Designing a minibinder against a Hyphomicrobiales heavy metal transporter

The target, a heavy metal transporter or possibly one domain of it: MKRKENPMTTTTFTVPDMTCAHCEKTIRGAVSDALPGADVTIDLAAHSVTIDGDAAKAEEAMREAGYSPERAG

The starting binder, 93 residues long: PSPRERMIAFLKKELKRFKRLLKEYKDPKAMAKVLKVLKKVINEAEKGSAFRRRLEMMLDLIEEDAETKEDLEWAIDRIIRAIQYKIMKLEAQ

This is the structural model for those sequences.
Amino acid sequence: MKRKENPMTTTTFTVPDMTCAHCEKTIRGAVSDALPGADVTIDLAAHSVTIDGDAAKAEEAMREAGYSPERAG
Amino acid sequence: PSPRERMIAFLKKELKRFKRLLKEYKDPKAMAKVLKVLKKVINEAEKGSAFRRRLEMMLDLIEEDAETKEDLEWAIDRIIRAIQYKIMKLEAQ
């Protein structure tokens, strides 16, 4: 049960336009709304967001909030 | 026009207002105008939609955390980008 039904995989996004505390708060809020209970790790200095959960939903939430996430690697 | 086409036209119109406000963010009345337009867009967004929730979160952020004119400039820019993304999605349907 490790595929579509159990997205245990972590995904890291680079978000170049996440440059401030307002940005971090906005992104954390949007992702948490879209994925309640998912682990969200944000590194503002590295411009990265790491999600333990549904990567497609997280990406969509960030774009809806006005950001441009890119899959790392 | 269809409901989708009407929403696109509405969003494009309000996008122009936000772009004007971005140029005028230092105006003493800019905050009140931004909040008024943002509330209008929120009210027209589909109830329960992710788009509406994202805009509501932006409204809260502006009301609670926007202390400087530069904070307002930042917020307007984010609103513009969010609306542009929504238009793109609607046009792609």

The site was mostly helical, with loops supplying target Asp17, Cys20, Gly66 and Tyr67. Binder helix 3 lay along target Lys25 to Asp33, while helix 4 reached from target His22 to the acidic pair Glu60 and Glu64. All structures and binding outcomes here were predicted, not measured. Each step was compared with the reference, the best design up to that point.

1. With A82Y in place, the binder was predicted to bind far worse. Ala82, on helix 4, had only grazed target Glu64, Ala65 and Gly66, and the tyrosine variant could not be placed reliably. The ring was probably too bulky for this space.

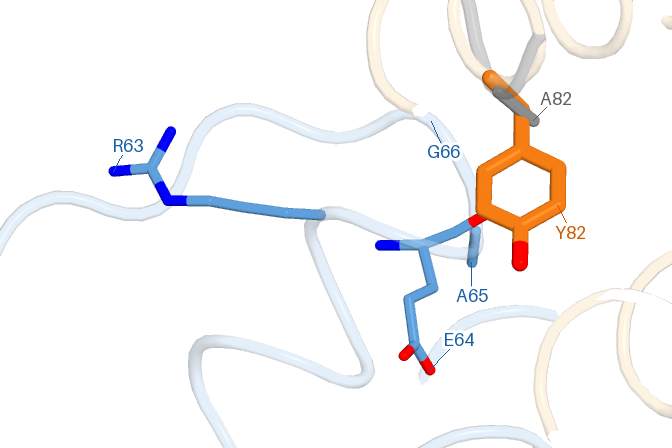
A82Y laid onto the earlier pose near target Glu64, Ala65 and Gly66, with the old side chain gray, the new one orange and target residues blue. These views use one predicted model apiece and draw its polar contacts as dashes; the description keeps to bonds found in a majority of the models.

2. Under R78Y, the modelled interaction was strongly disfavoured. Arg78, on helix 4, had formed a salt bridge with target Asp17, hydrogen-bonded to the Gly66 backbone and rested against Tyr67. Tyrosine gave no dependable complex, suggesting that these loops suited a long, positive side chain.

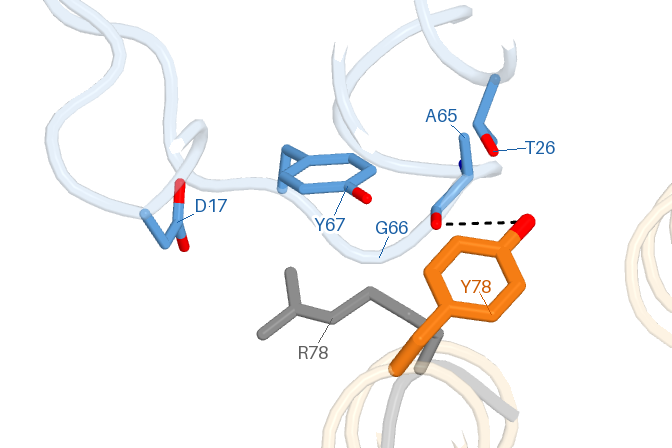
R78Y beside target Asp17, Gly66 and Tyr67.

3. When Y85R was introduced, predicted binding declined sharply. Tyr85, on helix 4, had hydrogen-bonded to target Glu60 and lain across Glu60, Arg63 and Glu64. Arginine left the pose uncertain despite the nearby acids, so charge apparently could not substitute for the ring.

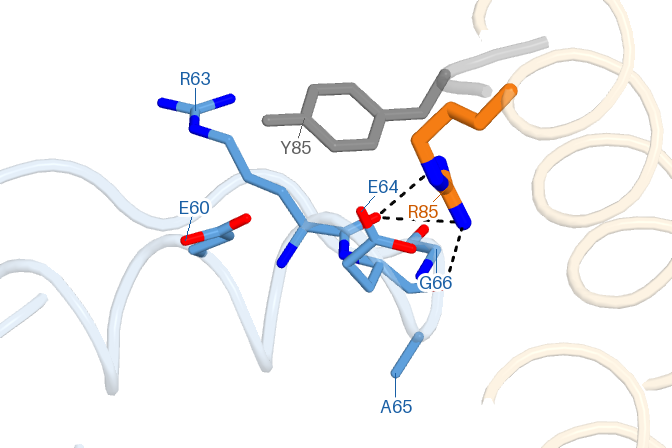
Y85R with target Glu60, Arg63 and Glu64.

4. The short version for D65L was no expected change in binding. Helix 3 traded Asp65's salt bridge with target Lys25 for a leucine contact with His22, and binder Met58 left target Ala65. Binder Glu64 took over the bridge to Lys25, perhaps compensating. The mutation was not kept.

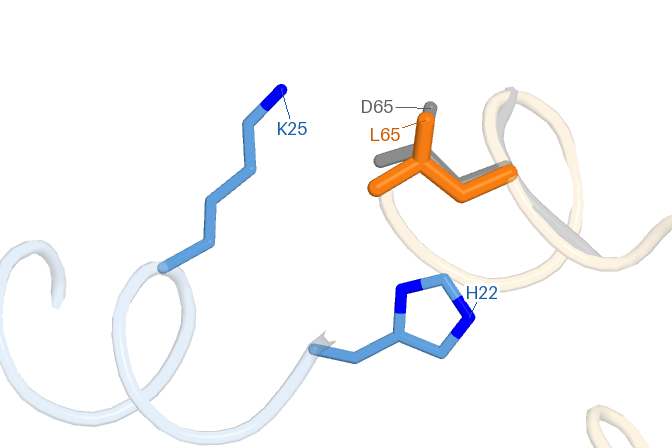
D65L near target His22 and Lys25.

5. Once R54K was introduced, the design became a much weaker binder in prediction. Arg54, on helix 3, had bridged target Asp33 and Glu64 while touching Ala30 and Ala65. Lysine kept the charge but yielded no trustworthy pose, pointing to a role for arginine's broader, longer-reaching guanidinium group.

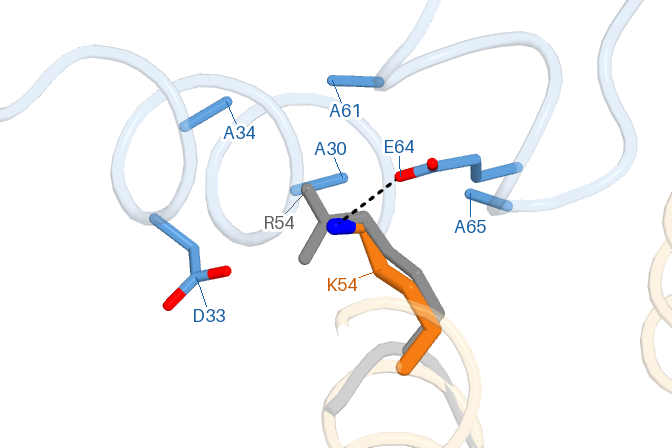
R54K among target Ala30, Asp33, Glu64 and Ala65.

6. Owing to R53Y and R78M together, the computed complex weakened greatly. Both mutations removed a charge that had met a target acid, Asp33 for Arg53 on helix 3 and Asp17 for Arg78. No reliable structure emerged, and neither mutation could be blamed alone.

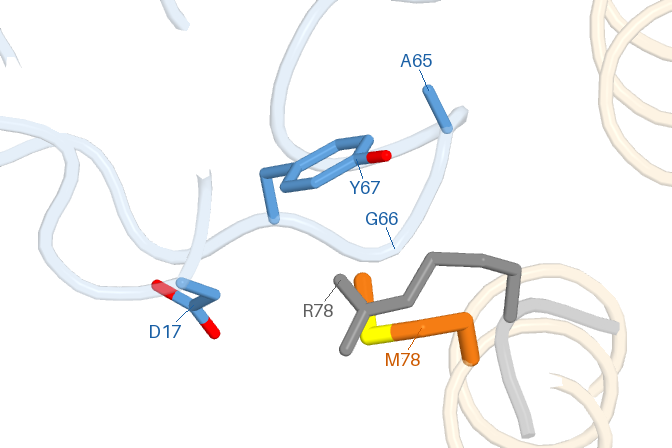
R78M beside target Asp17, Gly66 and Tyr67.

7. With A82L in place, the binder was expected to bind worse. Leucine reached target Ala65, but binder Arg54 lost its bridge to target Glu64, and binder Met58 and Leu61 parted from target Ala65 and Lys25, respectively. Fitting leucine's shape may have displaced helix 3.

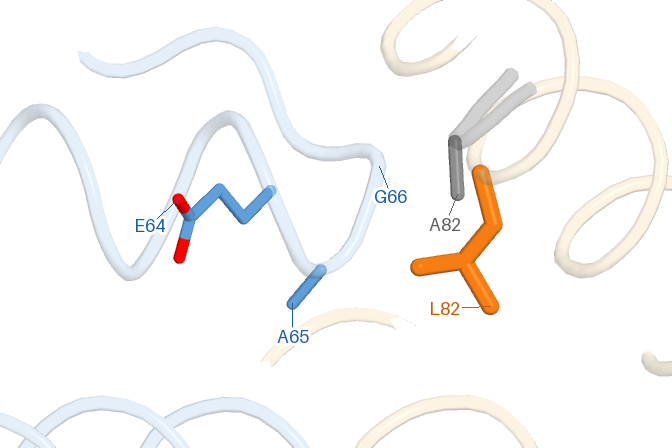
A82L facing target Glu64, Ala65 and Gly66.

8. Under A66L, the predicted interaction was favoured, and this variant became the reference. Ala66, in a binder loop, had made no lasting contact, whereas leucine settled against target His22, plausibly covering part of its ring. Binder Arg54 also gained a hydrogen bond to the target Ala30 backbone, although binder Met58 and Leu61 lost their packing on target Ala65 and Lys25.

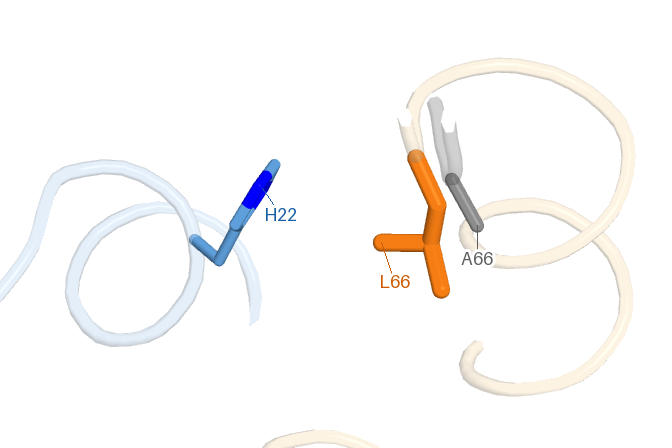
A66L next to target His22.

9. When R78H entered the new reference, computed binding declined. Histidine still touched target Tyr67 but, presumably too short and largely uncharged, lost the Asp17 salt bridge and the Gly66 backbone hydrogen bond. Binder Arg81 picked up Asp17, apparently without making up the difference.

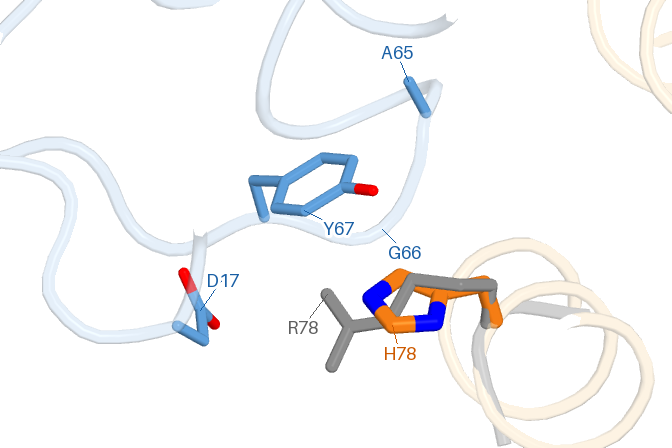
R78H with target Asp17, Gly66 and Tyr67.

10. The verdict on R54K, now alongside Leu66, was again far worse predicted binding. Lysine lay against target Ala30, Ala61, Glu64 and Ala65 and kept the Glu64 bridge, but lost Asp33 and the hydrogen bond to the Ala30 backbone. Its single amino group seemed unable to serve both target helices.

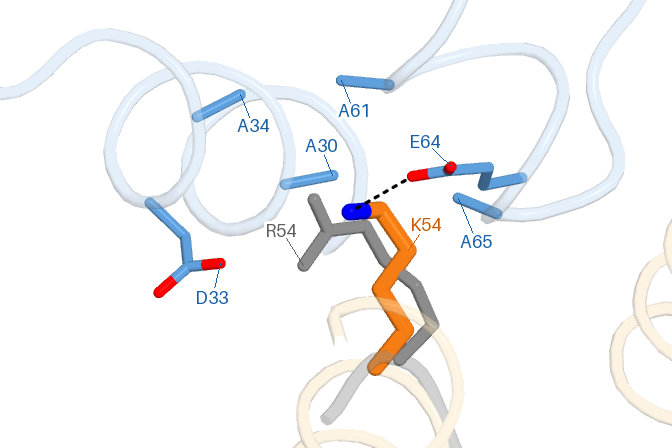
R54K near target Ala30, Asp33, Ala61 and Glu64.

11. Once E64N and E67K were introduced, the design became a tighter binder in the model, and both were carried forward. Neither binder position, 64 on helix 3 or 67 in the loop, held the target steadily before or after, and binder Arg54 lost its hydrogen bond to target Ala30. The contacts did not explain the gain, though shedding negative charge might have suited a site with several acids.

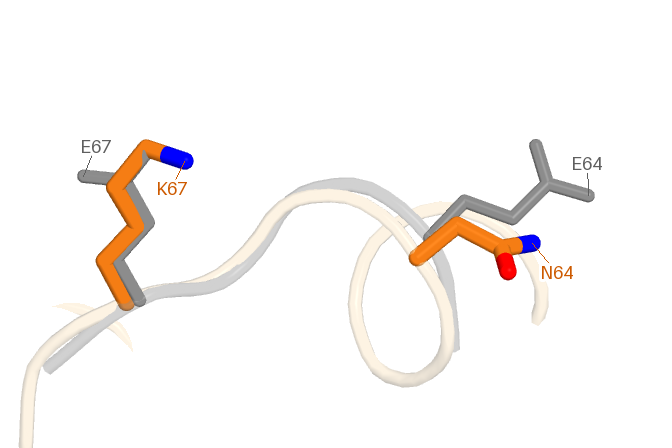
E64N and E67K, with no target residue close enough to be drawn.

12. Owing to A82I, the predicted complex strengthened, and isoleucine joined the reference. It packed against target Ala65, which alanine had only brushed. Binder Arg78 gained a hydrogen bond to target Tyr67 and ceded the Asp17 salt bridge to binder Arg81. Since leucine had fared worse, albeit in an earlier reference, branching near the backbone probably fitted this confined space better.

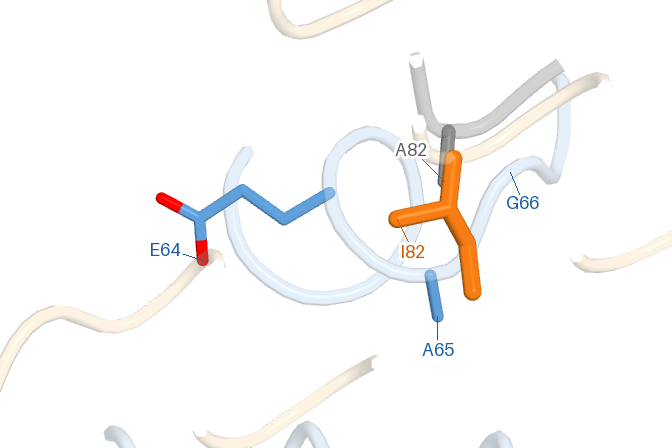
A82I facing target Glu64, Ala65 and Gly66.

13. With W74Y in place, the binder was modelled as binding far worse. Trp74, on helix 4, had covered target Cys20, His22, Cys23 and Thr26. Tyrosine retained only the cysteines, adding a hydrogen bond to the Asp17 backbone. Binder Met57 and Leu61, which touched target Lys25 in this reference, both left it, and Leu61 replaced Leu66 against target His22. The larger indole likely supported this whole patch.

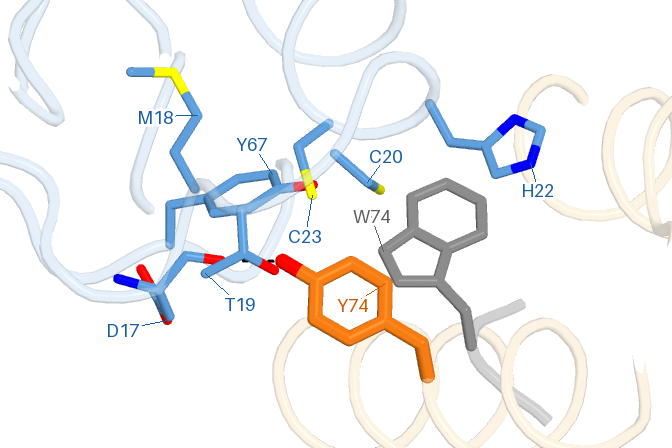
W74Y among target Asp17, Cys20, His22 and Cys23.

14. Under A50I and Y85F, the computed interaction was disfavoured. Ile50, on helix 3, made fuller contact with target Glu64 than alanine had. Phe85 stayed on target Arg63 and Glu64 but lost both packing and hydrogen bonding with Glu60, while binder Met57 left target Lys25. The missing hydroxyl was a plausible cause, but its effect was not isolated.

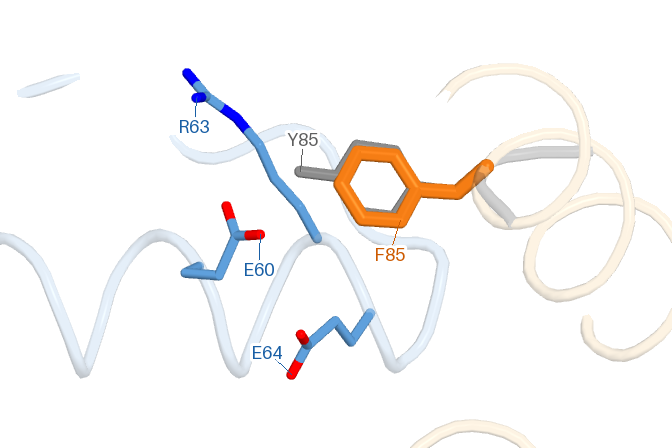
Y85F with target Glu60, Arg63 and Glu64.

15. When L61I and K86Q were introduced, predicted binding held roughly steady, and neither was kept. Ile61, on helix 3, met target Lys25 as leucine had, and position 86 on helix 4 made no persistent contact with either side chain. Binder Leu66 slipped off target His22 without evident net cost.

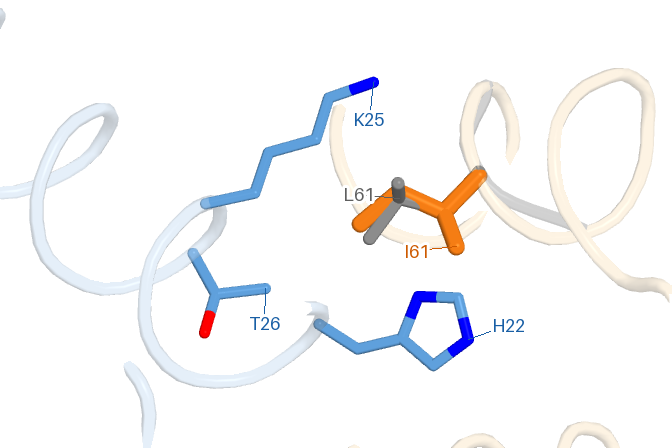
L61I near target His22, Lys25 and Thr26.

16. In short, R54Y with R78K gave worse expected binding. Tyr54 preserved arginine's packing and hydrogen-bonded to the target Ala30 backbone, but gave up the Asp33 salt bridge. Lys78 bridged target Asp17 and held Gly66, yet no longer hydrogen-bonded to Tyr67. Binder Asp71 and Met57 also let go of target His22 and Lys25, respectively. Either mutation, or both, could have been responsible.

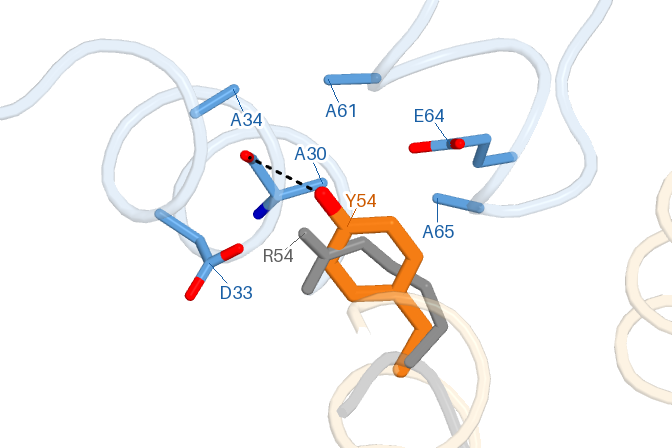
R54Y among target Ala30, Asp33, Glu64 and Ala65.

The best design was that of step 12, which carried E64N, A66L, E67K and A82I. Its interface was modelled with confidence, and it was predicted to bind far better than the start.

Its sequence: PSPRERMIAFLKKELKRFKRLLKEYKDPKAMAKVLKVLKKVINEAEKGSAFRRRLEMMLDLIENDLKTKEDLEWAIDRIIRIIQYKIMKLEAQ

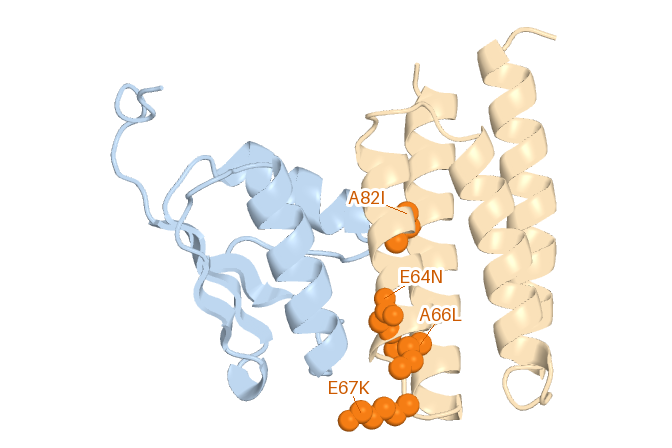
The final complex, with the target pale blue, the binder pale orange and the side chains that differ from the start as orange spheres.

Against this target, the predictions favoured arginine at binder position 54, to pair with target Asp33 while spanning both helices, and at 78, to hydrogen-bond with target Gly66 and Tyr67. They favoured a broad tryptophan at 74 over the target's cysteines and His22, and tyrosine at 85 against Glu60, Arg63 and Glu64. Around these, binder Arg53, Asp65, Arg81 and Lys89 met opposite charges on target Asp33, Lys25, Asp17 and Glu60, respectively.

Predicted gains came from well-fitted aliphatic side chains, leucine at 66 and isoleucine at 82, and from jointly replacing the binder's glutamates at 64 and 67. Positions 61 and 65 tolerated the mutations tried. The models argued against leucine or tyrosine at 82, against giving up Arg78 or Tyr85, and against two seemingly conservative swaps, lysine for Arg54 and tyrosine for Trp74.